# Changes to a minibinder against a Paraburkholderia TNT domain-containing protein

Target sequence, possibly one domain of the protein: MAESTTLEPGTLIDRFGNPTGTYTAPAGAPFNTRGLPTGAYDTPYNAYQVASPVTVQQSYVMPWFGSTTGIQFQLPQSVNSLLEQGVLAPVTLPNPPLK

Starting binder, 94 residues: MRFESFEEFQRVLREAGSDEEIARALREYAAQGITFFDPDLPGLFTSLIDESPSVAEALLEFADSLRGPEAEAFARSARRILRRQLEELRRRQQ

Modelled complex:
């Protein structure tokens, strides 16, 4: 069940895939909690810091591809749009999530 | 309706005012042909799967319409889960 929640400044989120998308996770969530196919692990990985409060839709990930249950945040606009607005800022994490 | 991008389609779904509008958009996008896999697709399905029987039915039809190796792999992964959830939602409606 999706629920509206506000991510506060300082929150870290990440995504496998192009920043044209809207689906993210709490930064560092293991790959197998994200409901993604194995090949997605080889797509660009990026992390972002919330710079201004943003309301997202939070859900528990369904077990697509045999995934276990993690959390997803559906952004109100693409990552690119929120970066352009300064709502998100790029960050570098030392390690990609565990597979 | 014809959607010019997956981003536009997602925006239309977020702005829909009813389950019927969501189900219609899913069917319309499926009808124009989907030959790619977007990484947002599993997340979108997660967002919508608990909505209603009509939306879950449209999601199942949408999954069955996917073409291309990655998209069809997702459809295979999703089909059993979608069918089970549709049965559960229909039971709740009774």
């Amino acid at each position: 069940m999706a629920e509206s929640t506000t991510l506060e400044p300082g929150t870290l989120i990440d995504r496998f895939g192009n920043p044209t998308g809207t689906y993210t996770a709490p930064a560092g969530a293991p790959f197998n909690t994200r409901g993604l196919p194995t090949g997605a692990y080889d797509t660009p990985y990026n992390a972002y810091q919330v710079a201004s409060p943003v309301t997202v839709q939070q859900s528990y990930v369904m077990p697509w591809f045999g995934s276990t249950t993690g959390i997803q945040f559906q952004l109100p606009q693409s990552v690119n749009s929120l970066l352009e607005q300064g709502v998100l800022a790029p960050v570098t994490l030392p390690n990609p999530p565990l597979k | 309706m014809r959607f010019e991008s997956f981003e536009e389609f997602q925006r239309v779904l977020r702005e829909a005012g009813s389950d019927e509008e969501i189900a219609r958009a899913l069917r319309e996008y499926a009808a124009q042909g989907i030959t790619f896999f977007d990484p947002d697709l599993p997340g979108l399905f997660t967002s919508l799967i608990d909505e209603s029987p009509s939306v879950a039915e449209a999601l199942l039809e949408f999954a069955d319409s996917l073409r291309g190796p990655e998209a069809e792999a997702f459809a295979r992964s999703a089909r059993r889960i979608l069918r089970r959830q549709l049965e559960e939602l229909r039971r709740r409606q009774q």

The site combines target strand residues R15, Y23 and Q72 with loops that include T20 to T22 and the hydrophobic stretch M62, P63, W64 and F65. Binder helix 3 lies across this surface, helix 5 covers the loop around W64, and helix 1 reaches target T20, T22 and P76.

All structures and binding changes here are computed predictions, with nothing measured in the lab. Each variant is made from, and compared with, the best design so far, called the template.

## 1. R14→H

R14→H, in helix 1, is disfavored by the calculation. The arginine hydrogen-bonds to the backbone of target P76, whereas histidine only grazes that residue. The shorter side chain probably cannot span the gap, and the template keeps R14.

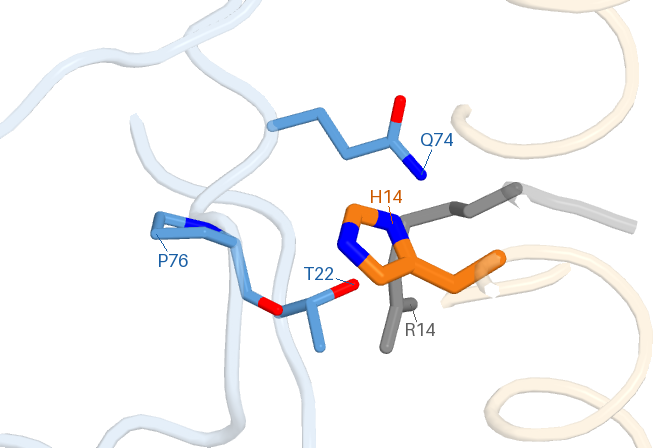
R14→H near target T22, Q74 and P76, with the old side chain in gray, the new one in orange and target residues in blue. Dashes in these pictures mark polar contacts in a single prediction; the discussion ignores those that don't recur across predictions.

## 2. Q10→V

With Q10→V in helix 1, the model rates binding as less likely. Glutamine forms a hydrogen bond to target T22, while valine makes only marginal contact with target T22 and Q74. This suggests that the position needs a polar group with some reach. Q10 stays.

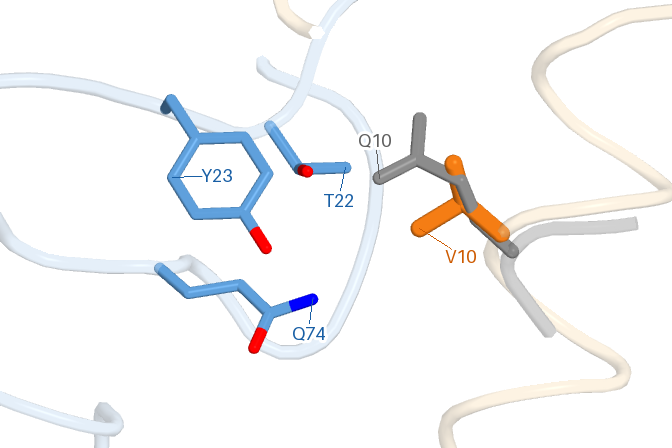
Q10→V beside target T22, Y23 and Q74.

## 3. R14→E, P42→Y, L44→Y

The calculation strongly disfavors the combination of R14→E, P42→Y and L44→Y. Binder E14 loses touch with target P76. In helix 3, Y42 keeps the backbone hydrogen bond to target W64, but its packing moves from that residue to target L36, P37 and F65. Binder Y44 still rests on target Y23.

Elsewhere, binder D38 gains a salt bridge to target R15, and binder S77 loses its packing against target F65. The losses may outweigh the gains, though no single change can be blamed. None is kept.

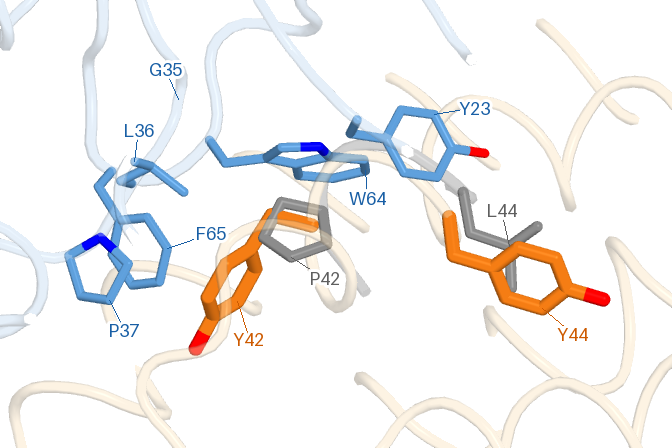
P42→Y and L44→Y among target Y23, L36, P37, W64 and F65.

## 4. G43→Q, L44→A, T46→S

Together, G43→Q, L44→A and T46→S make binding far less likely, by the model. No reliable bound arrangement emerges, so only the old helix 3 contacts offer clues. The binder's G43 backbone bonds to target Q72, its L44 lies against target Y23, and its T46 fits among target V61, M62 and Q72. Glutamine might crowd the close approach while the two smaller residues give up packing. The template is unchanged.

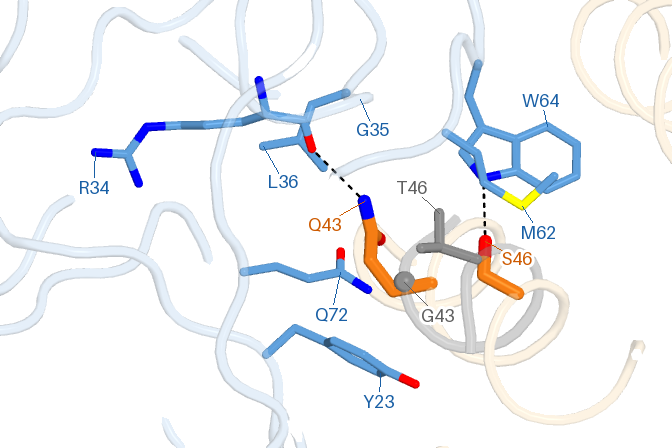
T46→S and G43→Q with target Y23, L36, M62, W64 and Q72.

## 5. D40→M

D40→M, in helix 3, is heavily disfavored by the calculation, which cannot place the binder with confidence. The aspartate forms a salt bridge with target R15, hydrogen-bonds to both the backbone and side chain of target T22, and sits against target G21 and Y23. Methionine is uncharged and a poor hydrogen-bond partner, so it presumably dismantles this network. D40 is retained.

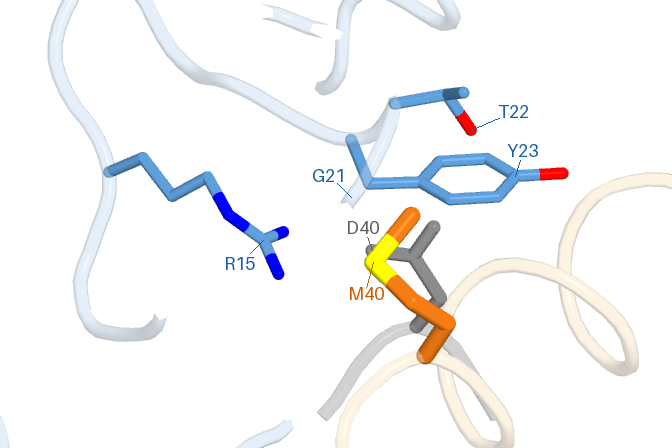
D40→M, with the variant laid onto the template's pose, near target R15, G21, T22 and Y23.

## 6. D50→F

The helix 3 variant D50→F is less likely to bind, by the model. Aspartate hardly reaches target M1, whereas phenylalanine packs against target M1 and M62, and binder P42 gains contact with target L36. These added contacts do not explain the result. The change is dropped.

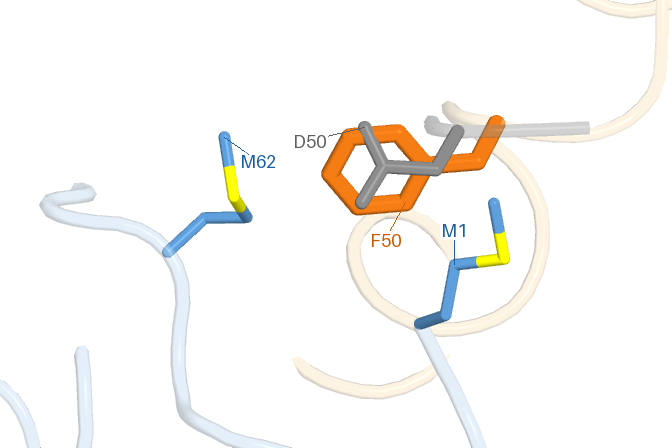
D50→F next to target M1 and M62.

## 7. T46→I, D50→K, F74→Y

Combining T46→I, D50→K and F74→Y is strongly disfavored by the calculation, and the binder's placement becomes uncertain. In the template, T46 hydrogen-bonds to target W64 and the target M62 backbone, D50 skims target M1, and F74 in helix 5 covers target W64 and F65. Losing the threonine hydroxyl is a plausible cause, but the charge reversal and the new tyrosine hydroxyl could also contribute. All three are discarded.

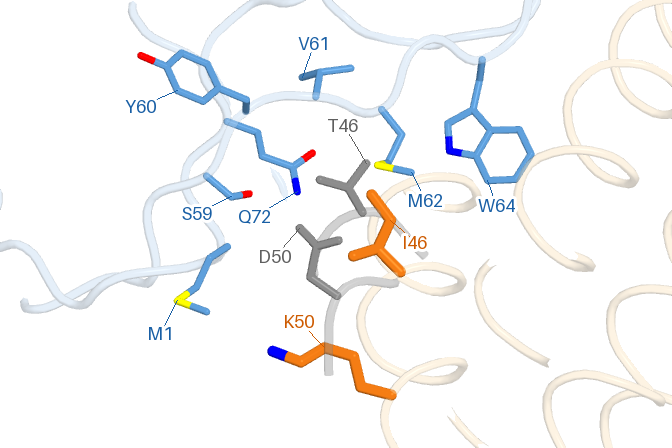
T46→I and D50→K near target M1, S59, M62, W64 and Q72.

## 8. I81→D

I81→D, in helix 5, lowers the modelled likelihood of binding. Isoleucine lies against target P63 and W64. Aspartate keeps only the W64 contact, although binder P42 picks up target L36. A short, charged side chain probably suits this nonpolar patch poorly, and I81 remains.

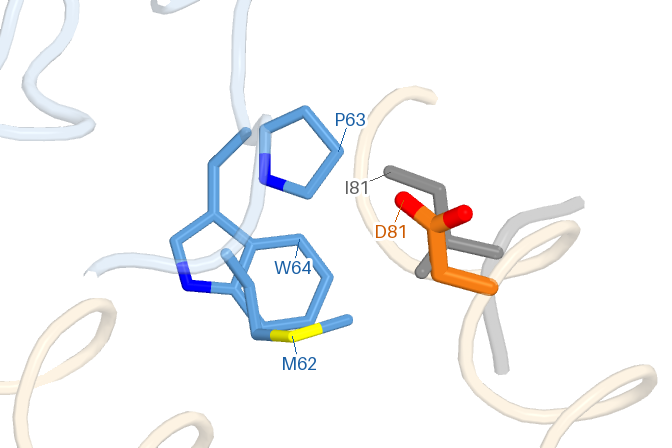
I81→D facing target M62, P63 and W64.

## 9. S47→R

By the model, S47→R makes binding much less likely, leaving no dependable picture of the complex. This helix 3 serine hydrogen-bonds to target Y23 and Q72. Arginine can also donate hydrogen bonds, but is probably too large for a spot where the helix runs so close to the target strands. The template keeps S47.

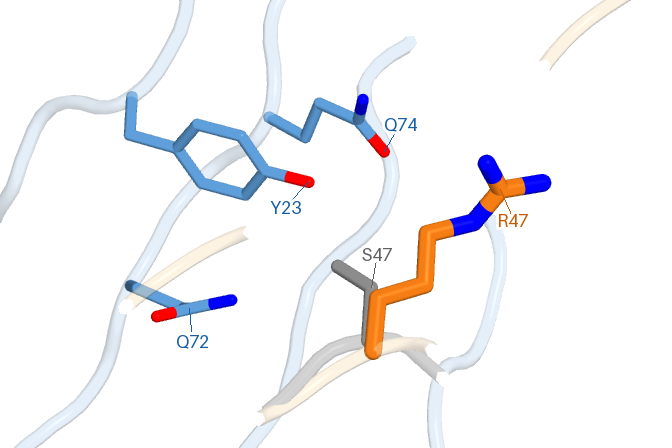
S47→R with target Y23, Q72 and Q74.

## 10. E7→Y, F74→E, A78→F

The variant carrying E7→Y, F74→E and A78→F is sharply disfavored by the calculation. In helix 1, Y7 touches target T20 as the glutamate does. In helix 5, E74 keeps target F65 but loses target W64, while F78 adds target F65 to the alanine's contact with W64. Placing a charge against this aromatic pair may be costly, as may the extra bulk, but the effects cannot be separated. The template stands.

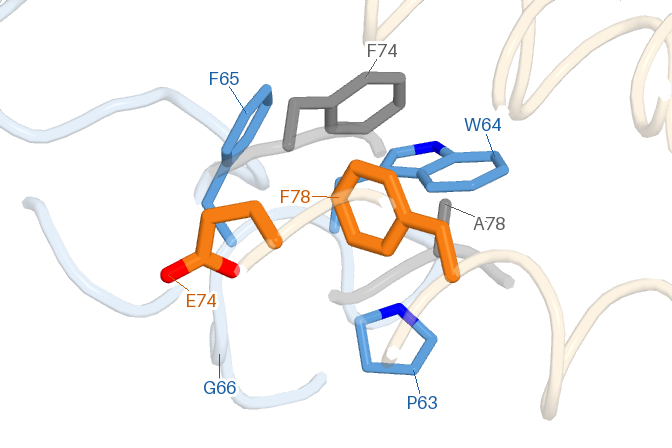
F74→E and A78→F near target P63, W64 and F65, with the old binder laid onto the new pose.

## 11. T46→L

T46→L leaves the binder far less likely to bind, by the model, and its position on the target is unresolved. Threonine combines close packing with hydrogen bonds to target W64 and the target M62 backbone. Leucine is larger and has no hydroxyl. The serine and isoleucine variants also fare badly, albeit with other changes present, so both shape and polarity may matter. T46 stays.

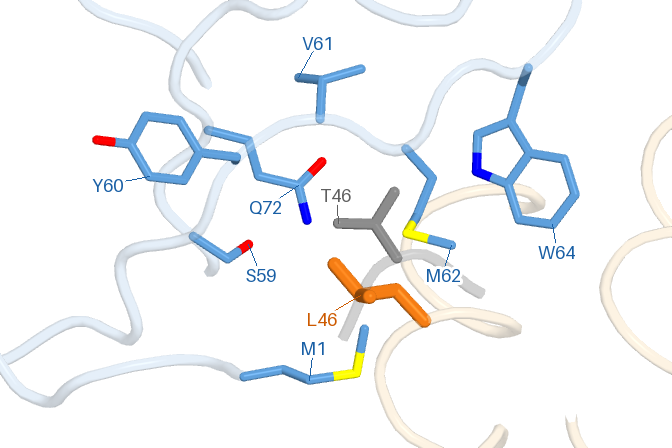
T46→L among target V61, M62, W64 and Q72.

## 12. F37→Y, D50→E, A73→G

The calculation favors the combination of F37→Y, D50→E and A73→G. At binder loop position 37, the ring moves from target P37 to target F65. Binder E50, one methylene longer than aspartate, packs against target M1 and M62 and hydrogen-bonds to the backbone of target A2. In helix 5, G73 only brushes target F65, much like the alanine.

Binder E70 and I81 gain contacts with target P37 and M62, respectively. Binder S77 shifts its packing from target F65 to W64, and binder T46 loses its bond to the target M62 backbone. Glutamate's reach and polar tip may explain the gain, but no variant isolates this change. All three enter the new template.

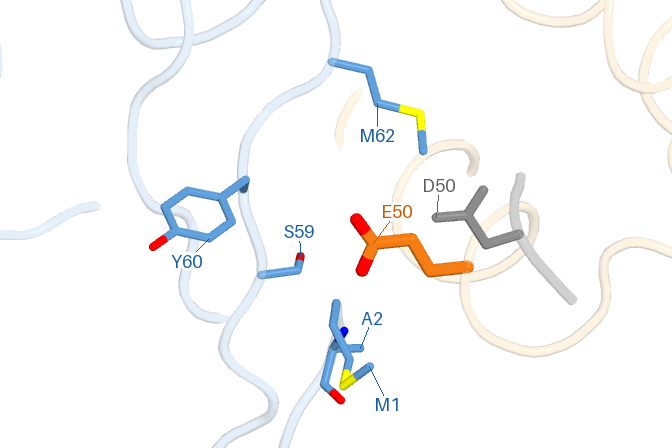
D50→E beside target M1, A2, S59 and M62.

## 13. T35→L, L44→A, E50→A

With T35→L, L44→A and E50→A, modelled binding becomes much less likely. Binder loop position 35 has no lasting target contact in either form. Binder A44 keeps both its packing and its backbone hydrogen bond with target Y23, but A50 gives up the glutamate's contacts with target M1, A2 and M62. Binder D40 also loses its bond to the target T22 side chain. The clearest loss is at position 50, though the other changes may share the cost. None is carried forward.

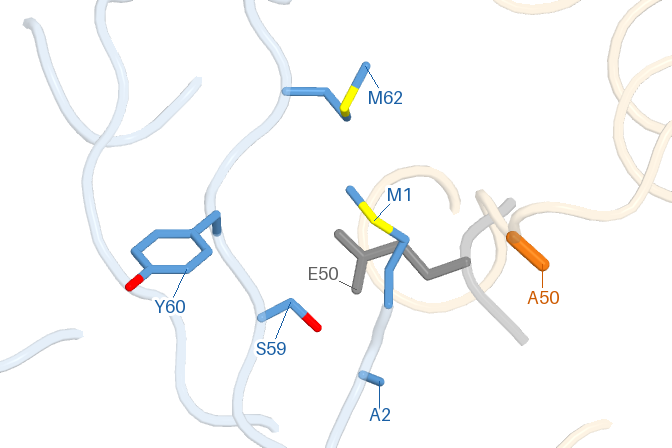
E50→A near target M1, A2, S59 and M62.

## 14. L44→T

L44→T, in helix 3, is strongly disfavored by the calculation. The backbone hydrogen bond to target Y23 survives, and binder G43 gains one too, but threonine no longer packs against that residue. Binder E50 and I81 also lose contact with target M62. Leucine's nonpolar contact may therefore help seat the wider interface, and the template keeps it.

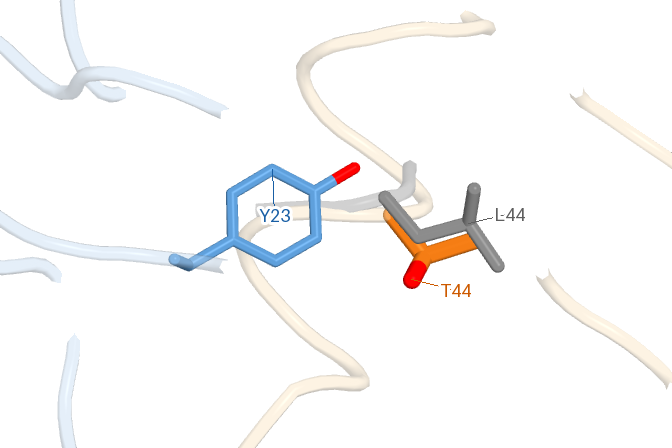
L44→T next to target Y23.

## 15. I81→F

The model finds I81→F far less likely to bind. In the current template, this helix 5 isoleucine touches target M62, P63 and W64, whereas phenylalanine reaches only P63. Taken with I81→D, this suggests that the position needs a fitting shape as well as a hydrophobic surface. I81 is retained.

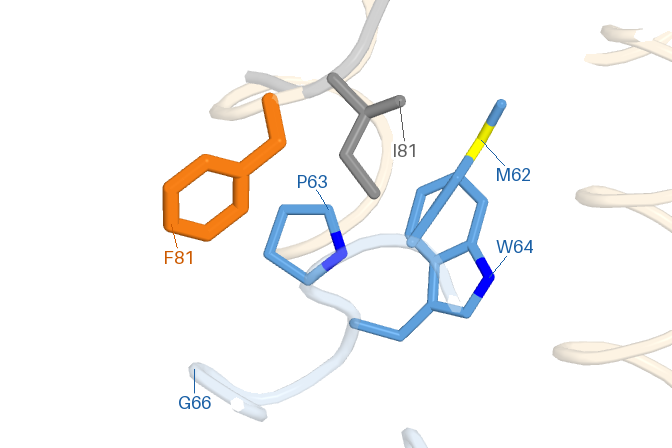
I81→F facing target M62, P63 and W64.

## 16. Q10→E

Q10→E, in helix 1, is favored by the calculation. In the current template the glutamine only grazes target T22 and Y23, and glutamate restores the hydrogen bond to T22 seen in the starting design. Binder D40 meanwhile loses its bond to that side chain but keeps the one to the backbone. A carboxylate of glutamine's length may be a better acceptor for the threonine hydroxyl. The change is kept.

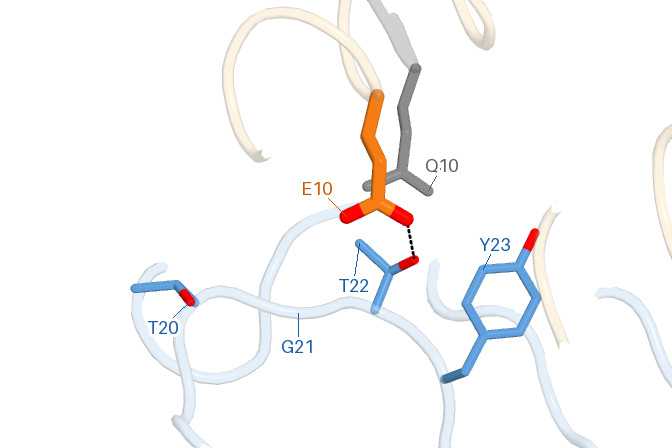
Q10→E with target T20, G21, T22 and Y23.

## Resulting design and site preferences

Variant 16 is the best design overall. It carries Q10→E, F37→Y, D50→E and A73→G, and is predicted to be more likely to bind than the starting binder, with a confidently modelled interface.

Final sequence: MRFESFEEFERVLREAGSDEEIARALREYAAQGITFYDPDLPGLFTSLIEESPSVAEALLEFADSLRGPEAEGFARSARRILRRQLEELRRRQQ

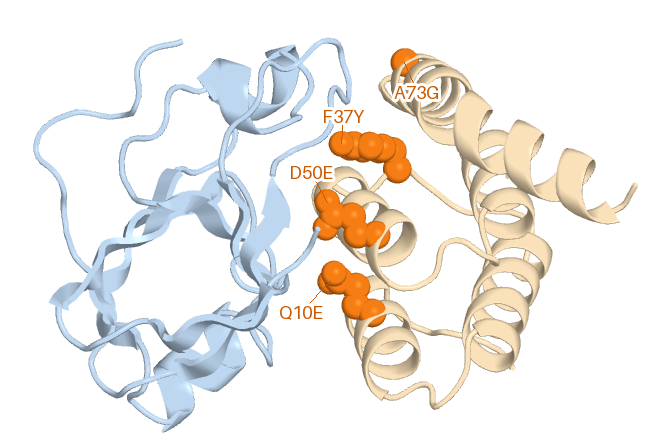
The whole final complex, with the target in pale blue, the binder in pale orange and side chains that differ from the start as orange spheres.

The predictions favor a closely fitted helix 3 as the core of the interface. This means an acidic D40 for target R15 and the T22 backbone, a nonpolar L44 against target Y23, and small hydroxyl residues, T46 and S47, bonding to target W64 and Y23. On helix 5, they favor hydrophobic cover for the target's M62 to F65 loop, with isoleucine at 81 and, less certainly, phenylalanine at 74 and alanine at 78.

At the edges, they favor polar side chains with reach: binder E10 for target T22, and binder R14 for the target P76 backbone. Binder E50 probably belongs here too, since it meets target M1, A2, S59 and M62 in the final complex, although its benefit is seen only together with binder Y37 and G73.

The predictions argue against larger residues at binder positions 46 and 47, removing the carboxylate at 40, threonine at 44, and aspartate or phenylalanine at 81. As phenylalanine at 50 shows, added hydrophobic contact alone does not ensure better predicted binding.